The starting design is a helical minibinder of 63 residues, set against apolipoprotein B mRNA editing enzyme catalytic subunit 3C from leaf-nosed bats (Phyllostomidae). All structures and binding outcomes described here are computed predictions, not measurements.

Target: MEPWPSLHPKTYTTNFHNRLFAHGLNNTYLCFQVEKKKYNFPNPCYQGIFRNQPSYLQYIYRVEPLHAEQCFLSWFNDKYPSPHADYHVTWYMSWSPCSECAEEVVSFLGERENVSLSISASRLYKCDDQNQQEGLRLLEQAGAEVAMMSPEDFEYCWDNFVDNSGRSFTYWKGIRRNYYALVDKLKEILWG

Starting design: MDNYKSLDDYMKSDEYKSHVFEENLPEFVRIYFYLSKNKGPNLEDFIEKHKLFLEFMKKKLSQ

The predicted pose of the binder on its target:
Amino acid sequence: MEPWPSLHPKTYTTNFHNRLFAHGLNNTYLCFQVEKKKYNFPNPCYQGIFRNQPSYLQYIYRVEPLHAEQCFLSWFNDKYPSPHADYHVTWYMSWSPCSECAEEVVSFLGERENVSLSISASRLYKCDDQNQQEGLRLLEQAGAEVAMMSPEDFEYCWDNFVDNSGRSFTYWKGIRRNYYALVDKLKEILWG
Amino acid sequence: MDNYKSLDDYMKSDEYKSHVFEENLPEFVRIYFYLSKNKGPNLEDFIEKHKLFLEFMKKKLSQ
């Protein structure tokens, strides 16, 4: 299924806010960019947005809704079936991958040696859960870069993925303080 | 089933154009046509799926 081209500003700020206690944010948004590694001139970046599929899919169609990561993997395999080029994929995510999606991504990277992946998350999904922590370690061991979104990353995504009508990004209160706290937690998970 | 002559006629009706869920309707339509692309869209099926979508959304609001 095709990705969305852009986010509504309110959808972006609501879902990408990096507050440490984000109750009720049940959707995961994935802003992605795909680049050919060997392309130097003028290298078009294919980009788009996935969200976890709506829960009414199970109610109406009796199919399990895919996570945002799964939507990307399915789309990427359809879009780029050939291993003839090297790709770098960048993910900006409102939640870090869960352990099940982390395992699927690890399997994907093992099968697609022509793909490198960088993941920058706004928030850490269930960061005290040992299985979720292990999923993040497995991603890094598989060669993916795993990081938290910086204030500069949030501004970049605003400029590149949001239908912002030319308005500049407004840094929300605590954006950098929360970033530092999340970076410290991620370092503990990956090296602790 | 209401006596709509076509999908276009149904999509113009008040039953279809619920303002309560207007923000979610484009996604629902996009998913329906994607999942039905091999069989082609069907008026009776679309109306059924749309009614289920409205039922689901109303339940979600009551939670």

The binder rests on its second and third helices. From helix 2, E27 forms a salt bridge with target R51, R30 and Y34 meet the target's N-terminus, and F28, I31 and L35 pack around target P54, Y56 and Y61. From helix 3, K49, L52, F53 and F56 cover the target helix running from S55 to Y61. Each mutant is made from, and compared with, the best design so far, called the template.

The pair E27A and I31M is predicted to impair binding severely. In the template, E27 pairs with target R51 and hydrogen-bonds to target Y56, while I31 packs on target M1, P54 and Y56. The mutant has no reliable pose, so the loss cannot be traced to particular contacts.

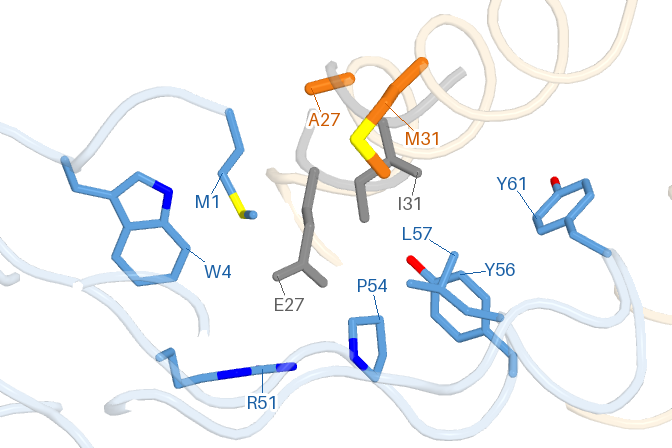
E27A and I31M near target M1, R51, P54 and Y56, with old side chains gray, new ones orange and target residues blue. Dashes in these pictures mark polar contacts in a single prediction; the text follows the consensus of the predictions, so the two can differ.

After H19F and P26R, the binder is predicted to show a large gain in affinity. In helix 2, H19 had no stable contact, whereas F19 packs on target H8, K10 and T11. R26, like the proline before it, holds no steady contact. The pose shifts, bringing helix 1 against target T13, T14 and H17 and breaking the E27 salt bridge. The broader interface may explain the gain, though either edit could contribute. This mutant becomes the template.

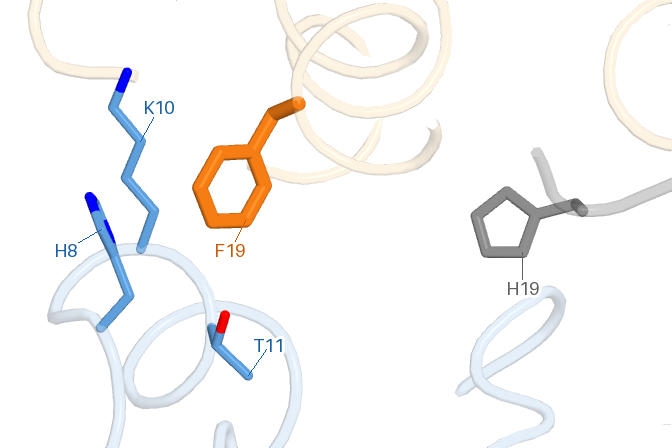
H19F beside target H8, K10 and T11, with the old binder laid onto the new pose.

The expected effect of E27I, L52A and E55I on affinity is detrimental. I27 trades a hydrogen bond to target W4 for extra packing. In helix 3, A52 is too short to keep leucine's contacts with target Y59 and I60, and I55 cannot hydrogen-bond to target Y59. These losses plausibly outweigh the new packing.

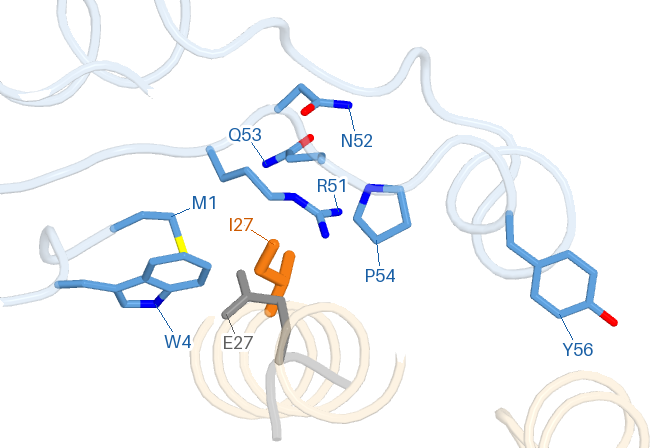
E27I near target W4, Q53 and P54.

If L35F is applied, predicted binding goes up. The leucine in helix 2 reached only target Y61, but phenylalanine reaches target V63 too, and binder I31 gains packing on target Y56 and Y61. The larger ring seems to cover this hydrophobic patch more fully. F35 is carried forward.

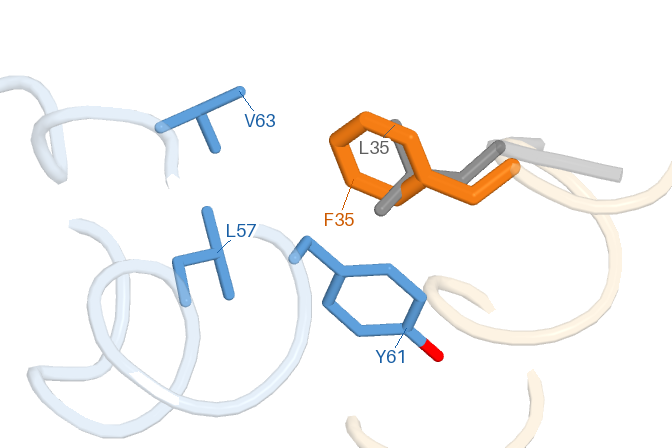
L35F near target L57, Y61 and V63.

With M11I and Y32W, the modelled interaction is undermined. In helix 1, I11 packs on target T14 and L25 just as methionine did, and in helix 2, W32 only grazes target Y61, as tyrosine did. These contacts do not explain the decline.

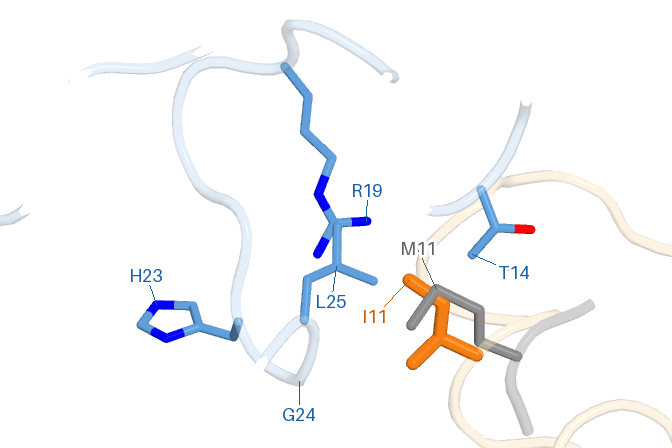
M11I near target T14 and L25.

The combination of N24G, P41Y and I47K is predicted to improve binding. Y41, in a binder loop, packs on target Y61, which proline did not reach. G24 gives up a faint contact with target R51, and position 47 stays clear of the target. Binder E27 regains its salt bridge to target R51, and R30 adds a hydrogen bond to the backbone of target P3. The credit cannot be divided, and all three edits enter the template.

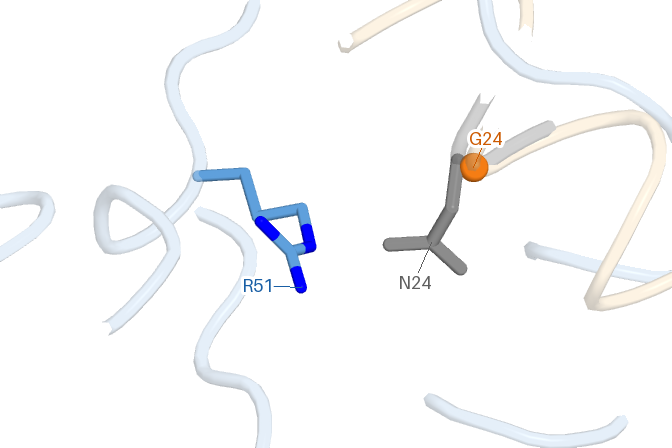
N24G near target R51.

After Y32A and F35I, the binder is expected to lose affinity. Position 32 remains marginal to the interface, but I35 keeps only target Y61 and loses V63, and binder Y41 also leaves target Y61. This fits a preference for a ring at 35, although Y32A may share the cost.

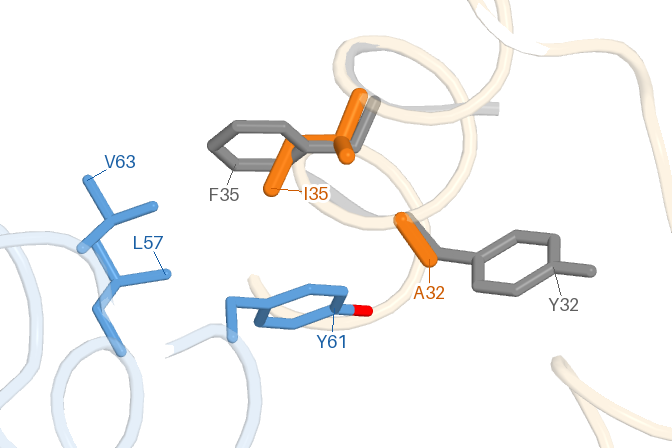
F35I and Y32A near target L57, Y61 and V63.

The predicted effect of R30K with F53Y is detrimental. R30 packs on target M1 and W4 and hydrogen-bonds to the backbone of target E2 and P3. Lysine, lacking the broad guanidinium group, keeps only W4 and E2. Y53 packs on target Y56 as before, so position 30 is the likelier cause.

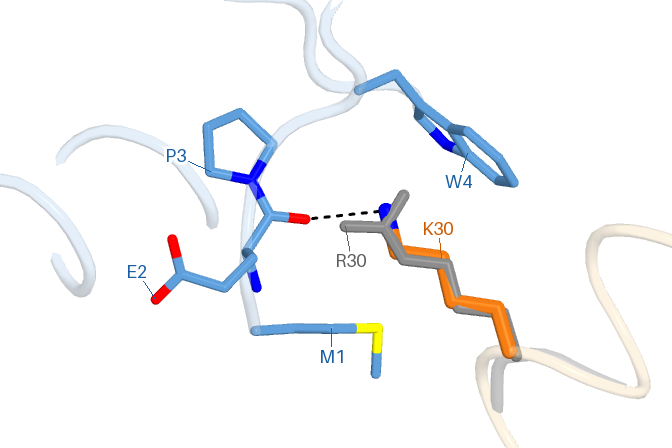
R30K beside target M1, E2, P3 and W4.

If R30N, F35I and L52N are applied, computed binding falls steeply. N30 merely brushes target M1, I35 loses target V63, and the polar N52 gives up target I60. The pose shifts and the E27 salt bridge breaks, perhaps because three separate footholds weaken at once.

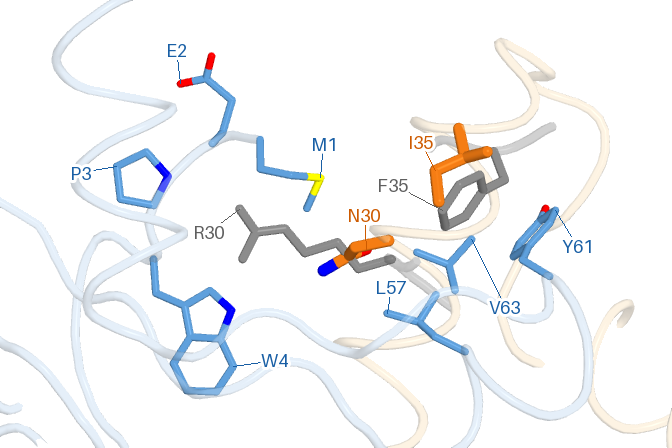
R30N and F35I near target M1, W4, Y61 and V63.

Under F19K, the predicted interaction is essentially undisturbed. Lysine drops the ring's packing on target K10 and T11, but still packs on target H8 and adds a hydrogen bond to it, which may compensate. The E27 salt bridge is lost too, with no evident net cost. The template keeps F19.

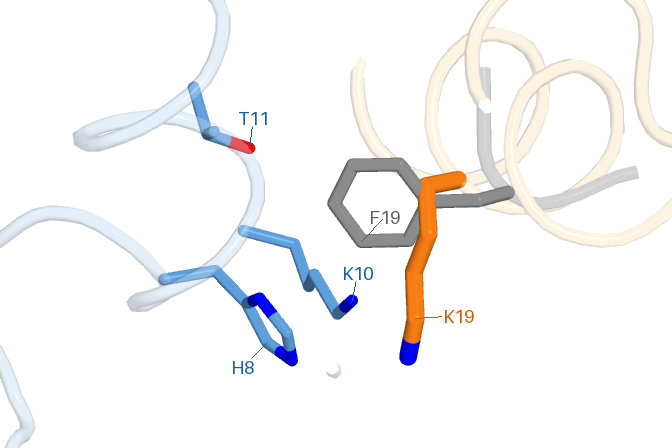
F19K beside target H8, K10 and T11.

The pair F19Y and R30W is expected to impair binding. Y19 retains target H8 and K10, losing only T11. W30 makes neither of arginine's backbone hydrogen bonds and only skims target E2. Since position 19 tolerates even lysine, R30W is the stronger suspect.

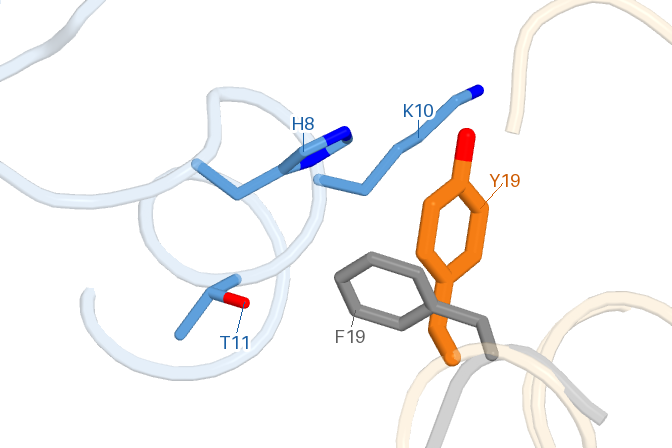
F19Y beside target H8, K10 and T11.

After I31M alone, the binder is predicted to lose affinity. I31 sits among target M1, P54, Y56, L57 and Y61, whereas methionine keeps only M1 and L57. Both side chains are hydrophobic, so shape appears to matter: branched isoleucine seems to fill this hollow better than a flexible, unbranched chain.

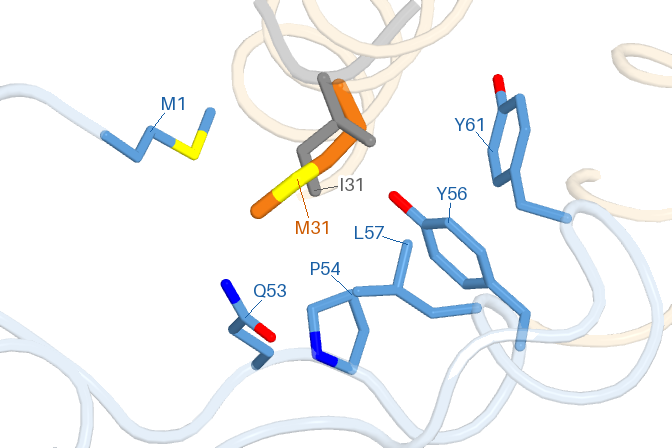
I31M among target M1, P54, Y56, L57 and Y61.

The expected effect of E27Q with F28H is detrimental. Q27 still packs on target P54, but its link to target R51 is now a neutral hydrogen bond. H28, smaller and more polar than phenylalanine, almost loses touch with target Y56. Either change could account for the result.

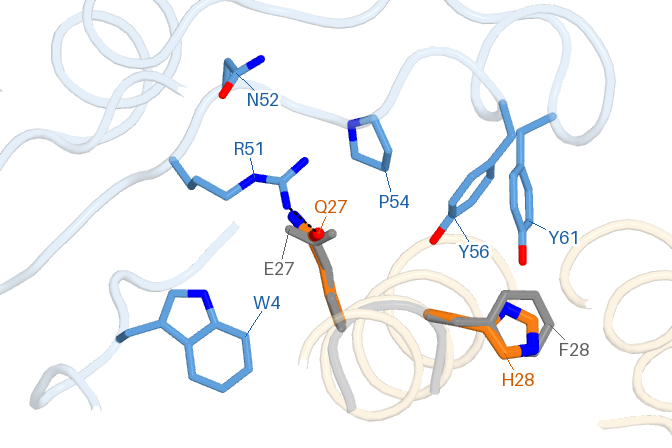
E27Q and F28H near target R51, P54 and Y56.

If E23Q is applied, predicted binding stays about flat. Both side chains only brush target H8 and T11 from helix 2, so the charge here seems to matter little. The template keeps E23.

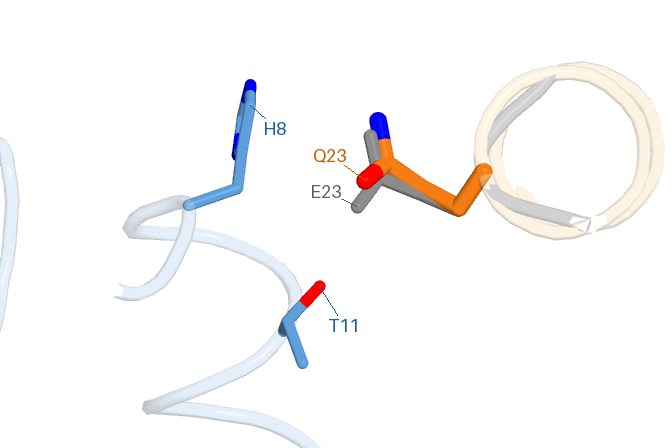
E23Q near target H8 and T11.

With E23D and E27Y, the modelled interaction is badly undermined. The mutant yields no trustworthy pose to inspect. Position 23 is peripheral in the template, so a bulky, uncharged ring in place of the glutamate facing target R51 is the more plausible cause.

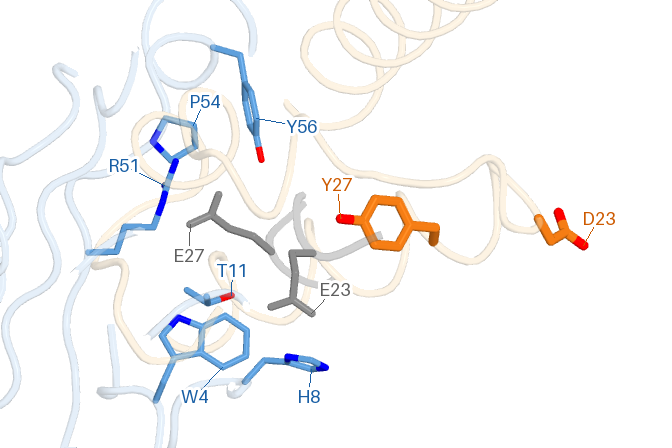
E23D and E27Y near target H8, T11, R51 and P54, with the mutant laid onto the template's pose.

The pair R26E and E27M is predicted to impair binding. E26 loses arginine's light touch on target W4. M27 packs on target W4, R51 and P54 but cannot form a salt bridge, and binder R30 loses its bond to target P3. Added hydrophobic contact apparently does not make up for these changes.

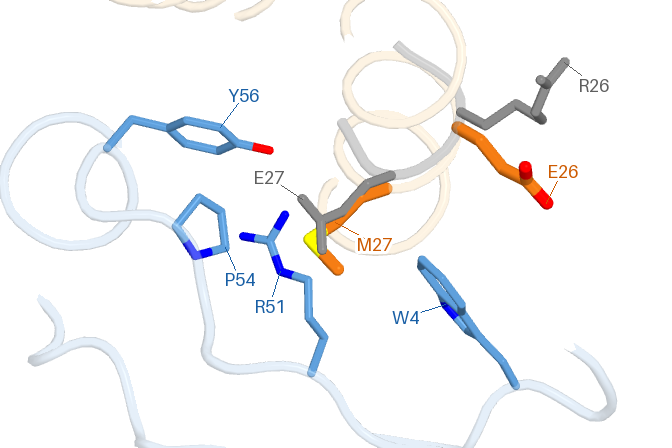
R26E and E27M near target W4, R51 and P54.

After F28Y, R30H and L52K, the binder is expected to show a loss in affinity. Y28 still packs on target Y56, and K52 packs on target Y59 as well as I60. H30, however, keeps none of arginine's contacts with the target's N-terminus, which is the likeliest explanation.

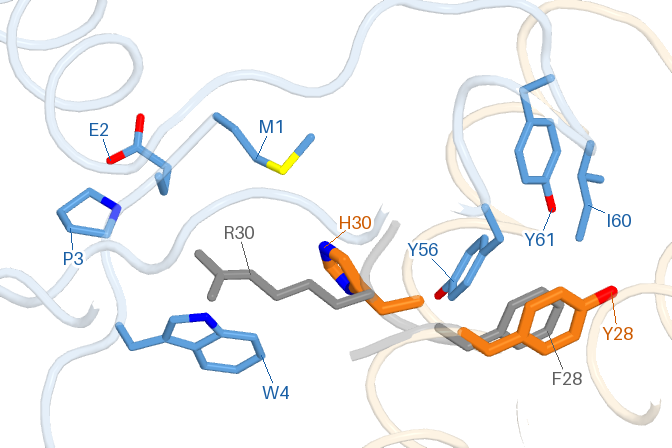
R30H and F28Y near target M1, E2, P3, W4 and Y56.

The best design is therefore the template carrying H19F, N24G, P26R, L35F, P41Y and I47K. Its interface is modelled with confidence, and it is predicted to bind far better than the starting design.

Final design: MDNYKSLDDYMKSDEYKSFVFEEGLREFVRIYFYFSKNKGYNLEDFKEKHKLFLEFMKKKLSQ

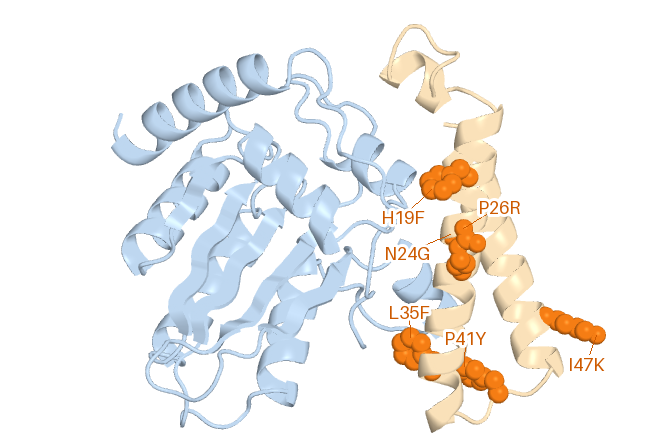
The whole final complex, with the target pale blue, the binder pale orange and side chains that differ from the start as orange spheres.

The predictions favor a binder that covers the target's hydrophobic stretch from P54 to V63 and also holds its N-terminus. The clearest preferences, each shown by a single edit, are isoleucine over methionine at binder position 31 and phenylalanine over leucine at 35. Around them, binder F28, F53 and F56 pack on target Y56, L52 on target I60, and Y41 on target Y61. A further patch, from target H8 to L25, is met by helix 1 and by position 19, where phenylalanine and lysine do about equally well.

Two charged binder residues appear worth keeping, though neither is changed in isolation. Arginine at 30 combines packing with hydrogen bonds to the target's backbone, and every mutant that replaces it fares worse. The same trend holds for glutamate at 27, even though its salt bridge to target R51 is not always needed. The predictions argue against uncharged replacements at 27, any of the tested substitutes at 30, and smaller side chains at 28, 35 and 52, while position 23 accepts either glutamate or glutamine.